# Mutational analysis of a nanobody modelled against a Bacillota nucleotidyltransferase domain

The target was a polymerase beta nucleotidyltransferase domain-containing protein from Bacillota. Its modelled binding site comprised a helix, a neighbouring strand and nearby loops.

Target sequence: MDQVLMQIKEIAARYPLDKIILFGSRARGDYQETSDYDLAVFGEDISVGRKSQFALEVEEIRTLHKIDIIWVDDRVNEKLKANITREGVVIYESVRPKA

Starting nanobody (VHH): EVQLVESGGGLVQPGGSLRLSCAASGRISRIDIMAWYRQAPGKGRELVAGIDVAGDTDYADSVKGRFTISRDNAKNTLYLQMNSLRPEDTAVYYCVASRFFTGVDPPFLSNSSMYWGQGTLVTVSS

Co-folded model of the target and the binder:
Amino acid sequence: MDQVLMQIKEIAARYPLDKIILFGSRARGDYQETSDYDLAVFGEDISVGRKSQFALEVEEIRTLHKIDIIWVDDRVNEKLKANITREGVVIYESVRPKA
Amino acid sequence: EVQLVESGGGLVQPGGSLRLSCAASGRISRIDIMAWYRQAPGKGRELVAGIDVAGDTDYADSVKGRFTISRDNAKNTLYLQMNSLRPEDTAVYYCVASRFFTGVDPPFLSNSSMYWGQGTLVTVSS
């Protein structure tokens, strides 16, 4: 398993997130060694403070790669949301009941 | 390609006040969250306060009731009003901006989503 993704999953488990989807070149398999990690983070009613703290912990992962986070909410373009869902790989999903 | 410049730090006595400013420039239309972090000597960075584009705020417990974060969207400037300062508030304070993708951004041109200023020193001492 990818060590960066393992650390992201460990961090995510301490936050009220619904799921994280890896997207972009690493999800498609057309990435280069230097490619960024692109993460789509899903969750309802996540406070600004919790989002900010999660981002800080992810930035502190020891890696040469950049890790980009987008918070998926109503402002994210519907075409981008559809692309993330279609081509992305779920790397974290909460066990909490959703409905 | 977002640049952040902090100002307003300095030396202040316990119980005093300071107002920090952070001017944002560059591709700022995509900024989702702006926040203040701080780092005391020999310690890790910690979140102080954050604010999003809707104006929702959140604060570290250690500063609630004493610090107020605000944002002037017209000037693209973030503020931190710090009242009732204590020696434990001594730190370098960093302005941070996070951006989000929109339908106009190419999904393949992903860059870092967190931008940091260079920091401004606040010293609370007699």

Residues are numbered sequentially along each chain, without an antibody numbering scheme. Initially, the binder's framework and CDR2 lay against the target helix from Val48 to Glu59, while CDR3 reached target Asp68, Ile69 and Ile70. All structures and binding outcomes were computed, and none was checked by experiment.

Round 1. In simulations of the complex, the p.Ser110Gly + p.Ser113Tyr variant was predicted to bind less favorably than the starting design. In CDR3, Ser110 had grazed target Asp36 and Asp68, and Ser113 had rested against Asp68 and Ile69. The variant could not be placed reliably, and the effects of added flexibility and added bulk could not be separated.

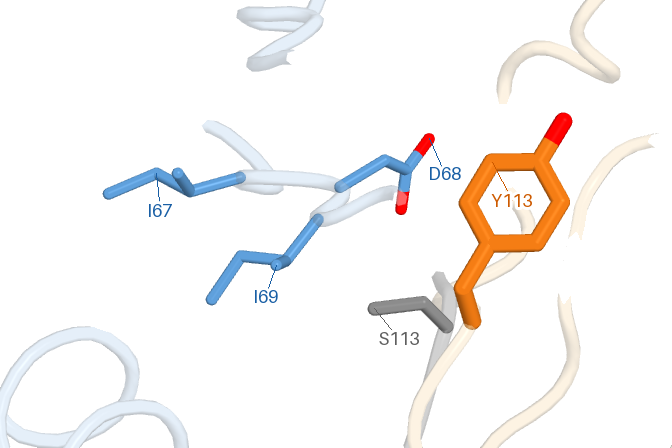
Binder p.Ser113Tyr beside target Ile67, Asp68 and Ile69, with the old side chain gray, the new one orange and target residues blue. Throughout, dashed lines are the polar contacts of just the one model drawn; the text counts only contacts that most of the models share.

Round 2. Bearing p.Ile51Tyr, the binder was predicted to bind less strongly. Ile51 of CDR2 had made only marginal contact with target Val48. No dependable binding geometry emerged for the larger tyrosine, leaving the cause unresolved.

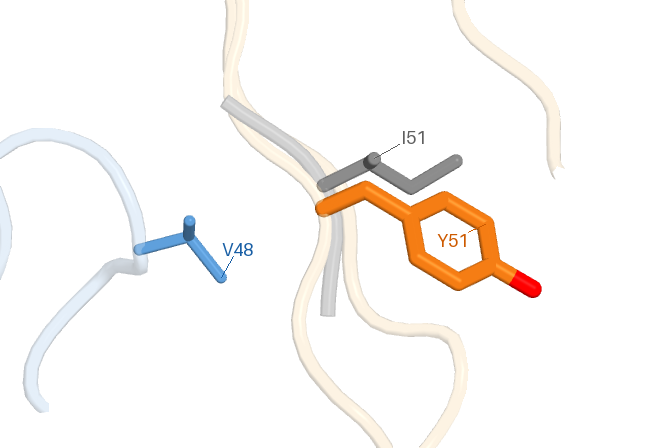
Binder p.Ile51Tyr near target Val48.

Round 3. The mutation modelled was p.Asp58Ala, and it appeared to impair binding. Asp58 of CDR2 had hydrogen-bonded to target Ser47 and the Gly49 backbone while lying against Val48 and Gly49. Carboxylates suit the exposed backbone amides at the start of a helix, so alanine probably removed a polar anchor, although the variant's placement was uncertain.

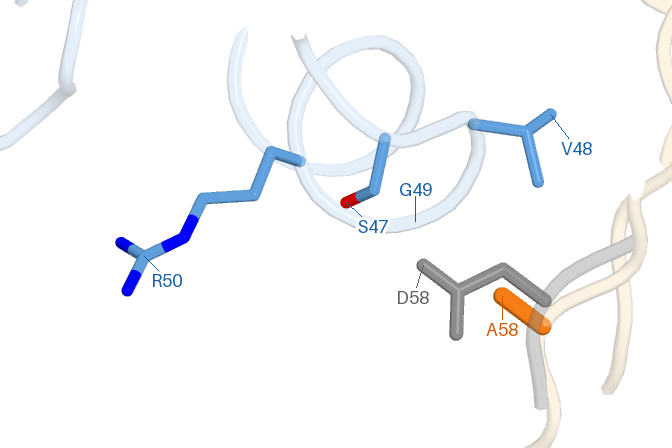
Binder p.Asp58Ala with target Ser47, Val48, Gly49 and Arg50.

Round 4. The p.Asp56Phe variant was a weaker predicted binder than the running best. Asp56 of CDR2 had only brushed target Val48. The modelled complex was too uncertain to show where the ring went or why the variant fared worse.

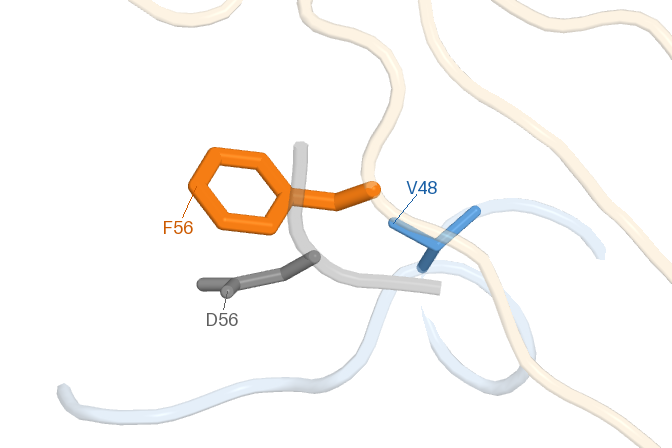
Binder p.Asp56Phe near target Val48.

Round 5. The p.Thr102Ile mutation left the predicted interaction about the same. This CDR3 position exchanged a faint contact with target Asn77 for packing against Arg75. Binder Tyr37 gained hydrogen bonds to target Ser52 and the Gln53 backbone, while binder Arg45 and Leu47 parted from Leu56 and Ser52, respectively. These shifts may have cancelled, and the starting design remained the running best.

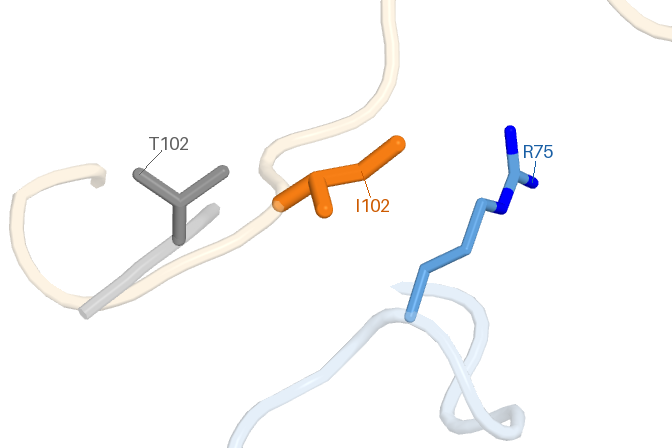
Binder p.Thr102Ile beside target Arg75.

Round 6. Judged against the running best, p.Phe101Gly conferred greatly improved predicted binding. Phe101 of CDR3 had leaned on target Ile70 and Leu80, whereas glycine formed a backbone-to-backbone hydrogen bond with Ile69. Binder Phe100 also settled against Ile69, and binder Ser112 met Asp68 and hydrogen-bonded to the Ile69 backbone. Removing the ring apparently let the loop approach the target strand, outweighing the lost hydrophobic contact. The mutation was carried forward.

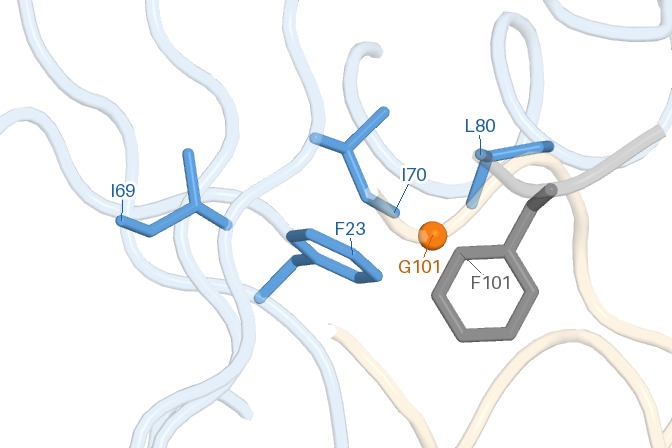
Binder p.Phe101Gly with target Phe23, Ile69, Ile70 and Leu80.

Round 7. In simulations, the p.Leu109Pro variant was predicted to bind more favorably than the running best and replaced it. Neither residue at this CDR3 position contacted the target consistently, and binder Ser112 lost packing against target Ile69, so the contacts did not explain the gain. Proline restricts the backbone and may have steadied the loop.

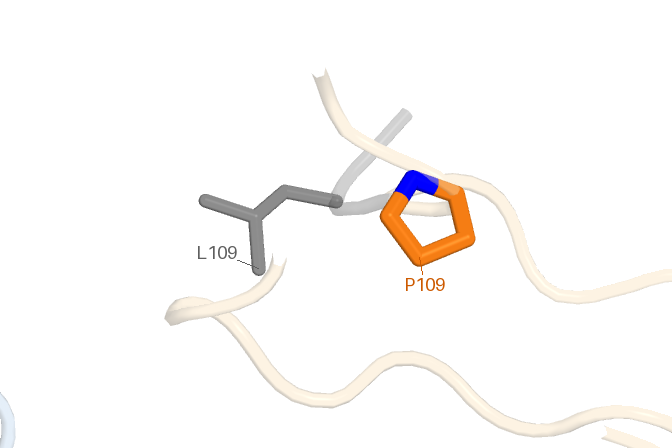
Binder p.Leu109Pro, with the old binder overlaid on the new pose and no target residue near enough to draw.

Round 8. Bearing p.Ser98Ile + p.Val104Thr in CDR3, the binder was predicted to bind more strongly. Ile98 reached target Ser52, where serine had made no lasting contact, and Thr104 gave up valine's light touch on Asn77. Binder Tyr37 gained a hydrogen bond to target Gln53, while binder Ile33 left Lys51. Better filling of the space beside the helix was plausible, but neither mutation was tested alone. Both were kept.

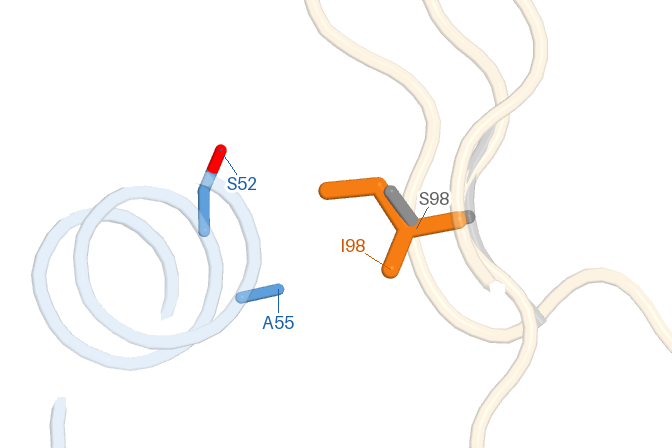
Binder p.Ser98Ile beside target Ser52 and Ala55.

Round 9. When p.Asp52Tyr was modelled, it appeared to impair binding, and it was dropped. The CDR2 tyrosine preserved aspartate's contact with target Val48 and added both packing and a hydrogen bond with Lys51. The contacts thus did not account for the decline, a reminder that a more extensive interface need not be a better one.

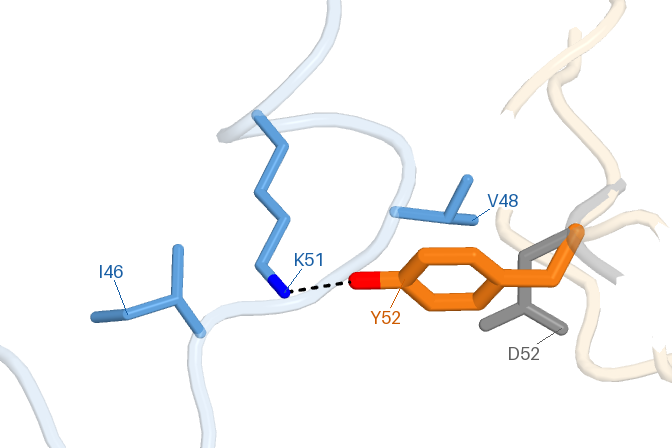
Binder p.Asp52Tyr with target Ile46, Val48 and Lys51.

Round 10. The p.Asn111Ser variant was essentially no different from the running best in predicted binding and was not retained. Asn111 of CDR3 had skimmed target Asp36 and Lys66, and serine did likewise while also brushing Asp68. Both polar residues seemed too peripheral to contribute much.

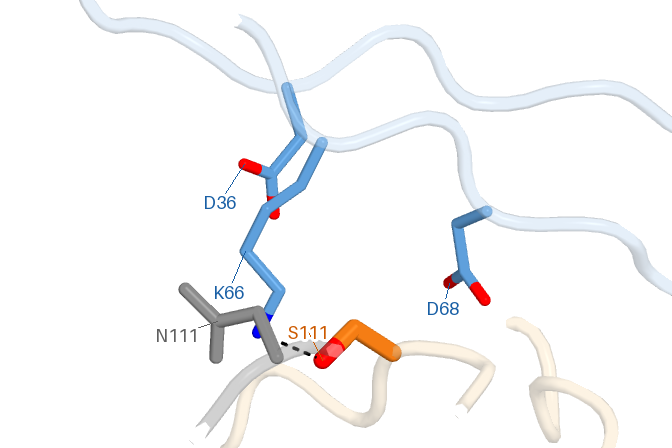
Binder p.Asn111Ser near target Asp36, Lys66 and Asp68, with the old binder overlaid on the new pose.

Round 11. The p.Gly103Ile mutation left the computed binding largely unchanged and was set aside. Gly103 of CDR3 had scarcely reached target Ile70 and Leu80, whereas isoleucine nestled among these residues, Phe23 and Ile84. Binder Ile98 also gained contact with target Ala55, and binder Pro109 with Phe23 and Asp38. The hydrophobic patch accommodated the side chain, but why this brought no benefit was unclear.

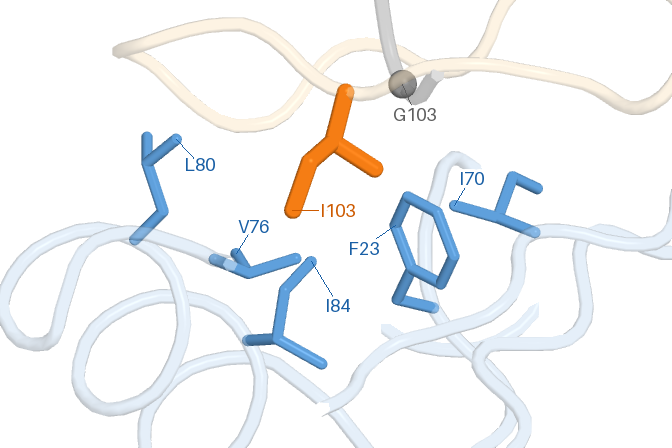
Binder p.Gly103Ile with target Phe23, Ile70, Val76, Leu80 and Ile84.

Round 12. Judged against the running best, p.Gly103Phe + p.Asn111Gln conferred no clear change in predicted binding. Phe103 covered the same hydrophobic patch plus target Val72, and binder Pro109 again met Phe23. Gln111 replaced asparagine's glancing contacts with a hydrogen bond to target Asp36 and packing against Asp68. The added contacts again brought no evident advantage, and neither mutation was kept.

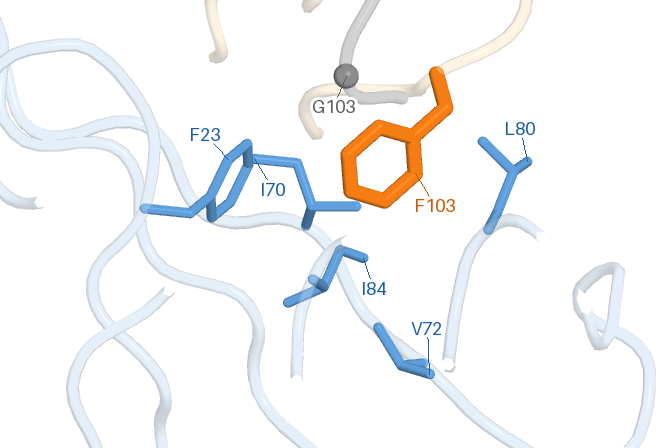
Binder p.Gly103Phe with target Phe23, Ile70, Val72, Leu80 and Ile84.

Round 13. The pair modelled was p.Asp56Trp + p.Ile98Gln, and it appeared to leave binding unaffected. Trp56, like aspartate, stayed at the fringe of target Val48. Gln98 remained against target Ser52 and added hydrogen bonds to its side chain and backbone. Binder Ile33 and Ser112 gained contacts, but binder Tyr37, Phe100 and Met114 lost theirs with Gln53, Ile69 and Ala55, respectively. Gains and losses may have balanced, and the pair was not adopted.

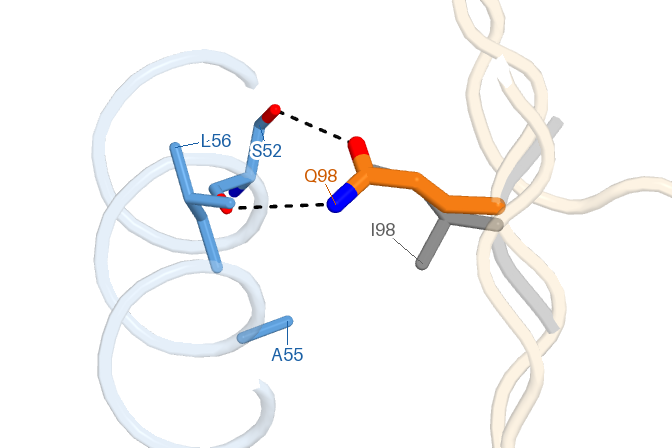
Binder p.Ile98Gln beside target Ser52, Ala55 and Leu56.

Round 14. The p.Ser110Thr variant roughly matched the running best in predicted binding and did not replace it. Ser110 had no persistent target contact at this stage, and threonine only just reached target Asp68, consistent with a conservative change at the interface rim.

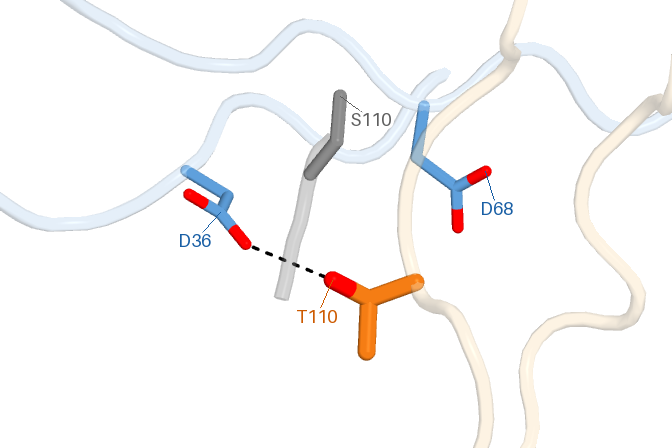
Binder p.Ser110Thr near target Asp36 and Asp68, with the old binder overlaid on the new pose.

Round 15. The p.Phe100Glu mutation severely weakened the predicted interaction. Phe100 of CDR3 had bridged the target's helix and strand through Lys51, Ala55, Ile69 and Trp71, whereas glutamate lay only against Ile70. Binder Tyr37 lost its hydrogen bonds to target Ser52 and Gln53, and renewed contacts from binder Ile33 and Leu47 did not compensate. A charged group was probably a poor substitute for a ring in this largely nonpolar site.

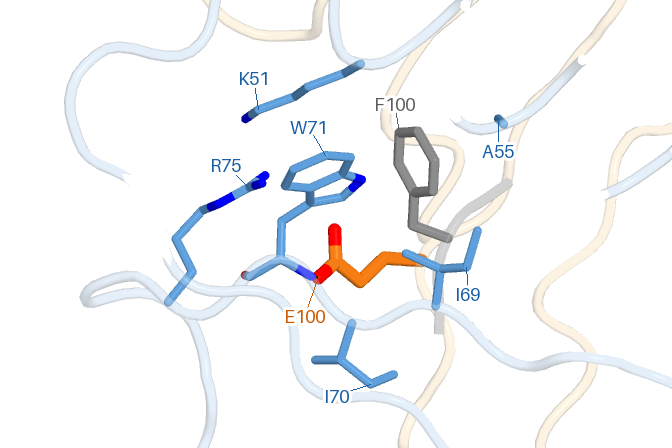
Binder p.Phe100Glu with target Lys51, Ala55, Ile69, Ile70, Trp71 and Arg75.

Round 16. In simulations, the p.Gly101Ser variant was predicted to bind less favorably than the running best. Serine retained the backbone hydrogen bond to target Ile69 and added contact with Ile70, while binder Ile33 regained Lys51. Together with round 6, this suggested that even a small side chain crowded the strand or disfavored a backbone shape open to glycine.

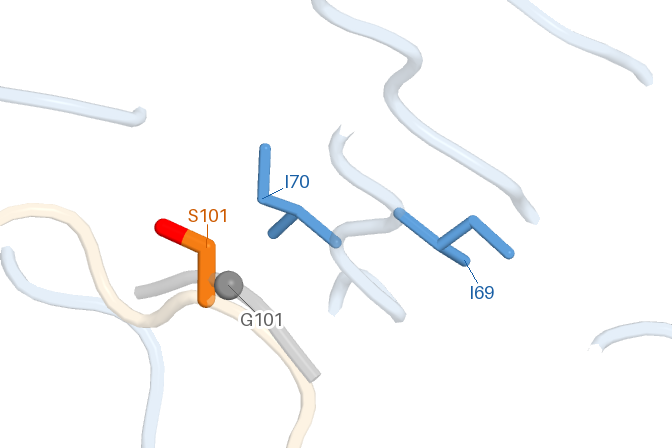
Binder p.Gly101Ser beside target Ile69 and Ile70.

Round 17. Bearing p.Asp56Met, the binder was predicted to bind with much the same strength, so aspartate stayed. Either residue merely grazed target Val48, and binder Ile33 regained Lys51. Position 56 seemed to offer little, although the contacts did not explain why phenylalanine had been unfavorable in the starting design.

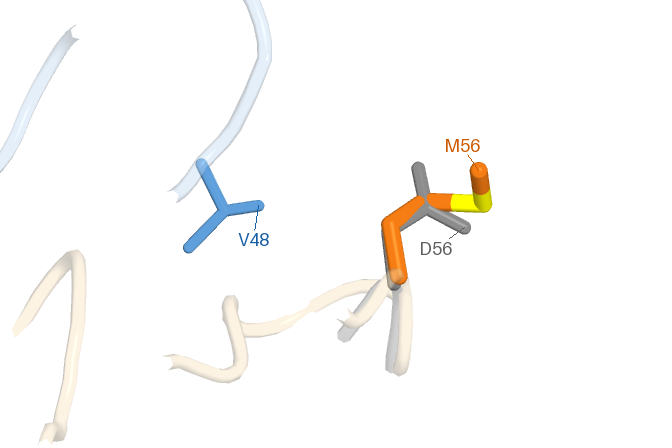
Binder p.Asp56Met near target Val48.

Round 18. When p.Thr104Val + p.Met114Leu was modelled, it appeared to leave binding unaffected, and it was not kept. Val104 recovered its slight contact with target Asn77, and Leu114 of CDR3 covered Ala55, Leu56 and Glu59 as methionine had. Binder Ile33 and Ile98 picked up target Lys51 and Ala55, respectively. The tolerated reversion hinted that Ile98 mattered more in round 8, but the accompanying leucine left this unproven.

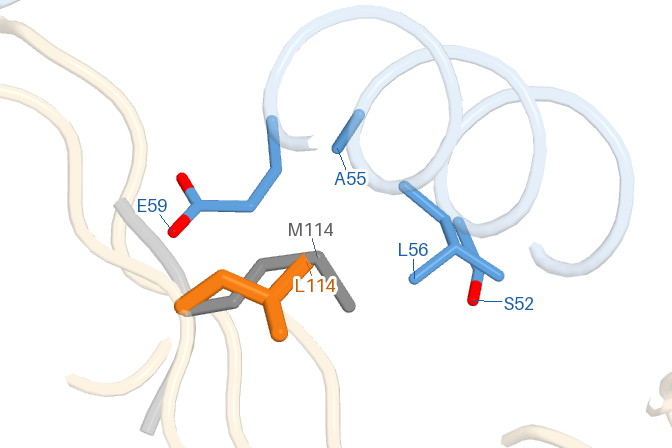
Binder p.Met114Leu with target Ser52, Ala55, Leu56 and Glu59.

Round 19. The p.Gly101Ile + p.Gly103Val variant was a far weaker predicted binder than the running best. Ile101 kept the backbone bond to target Ile69 and pressed against Ile70, while position 103 shifted its faint contacts from Ile70 and Leu80 to Arg75 and Asn77. Binder Tyr37 lost its hydrogen bonds to target Ser52 and Gln53, although binder Ile33, Arg45 and Leu47 gained helix contacts. Bulk at 101 was the likelier cause given earlier rounds, but Val103 could not be excluded.

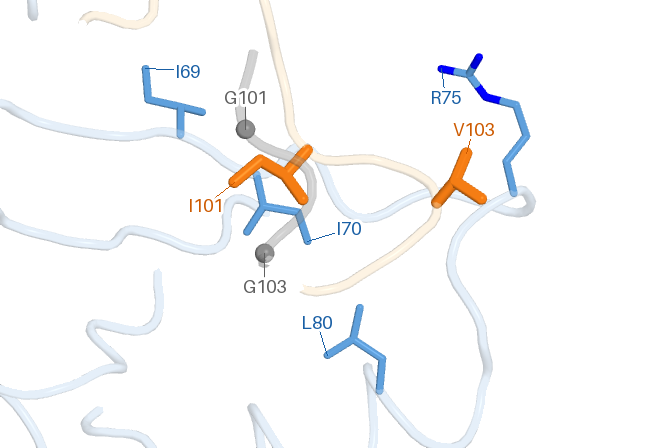
Binder p.Gly101Ile + p.Gly103Val with target Ile69, Ile70, Arg75 and Leu80.

The best design overall was that of round 8, carrying p.Ser98Ile + p.Phe101Gly + p.Val104Thr + p.Leu109Pro. Its interface was modelled with confidence, and its predicted binding was far better than that of the starting design.

Final sequence: EVQLVESGGGLVQPGGSLRLSCAASGRISRIDIMAWYRQAPGKGRELVAGIDVAGDTDYADSVKGRFTISRDNAKNTLYLQMNSLRPEDTAVYYCVAIRFGTGTDPPFPSNSSMYWGQGTLVTVSS

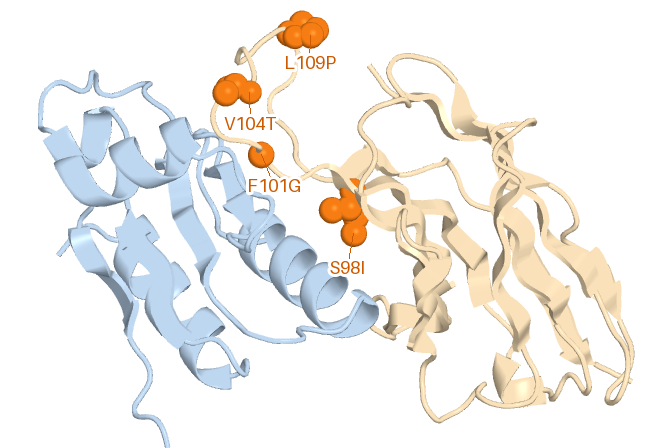
The final complex, with the target pale blue, the binder pale orange and side chains differing from the start as orange spheres.

The predictions favored a binder that engaged the target's helix and strand together. In CDR3, this meant an aromatic Phe100 between them and a glycine at 101 bonding through its backbone to target Ile69, supported by proline at 109 and, less certainly, isoleucine at 98. Along the helix, they favored binder Asp58 hydrogen-bonding to target Ser47 and Gly49, and Tyr37 to Ser52 and Gln53. Hydrophobic binder residues Met114 and Trp116 covered target Leu56, with leucine apparently acceptable at 114, although Tyr37 and Trp116 were never varied.

The predictions argued against glutamate at binder position 100, every side chain tried at 101, alanine at 58, tyrosine at 51 or 52, and Gly110 combined with Tyr113. Larger hydrophobic residues at 56 or 103 offered no expected gain in binding, even where they added contacts.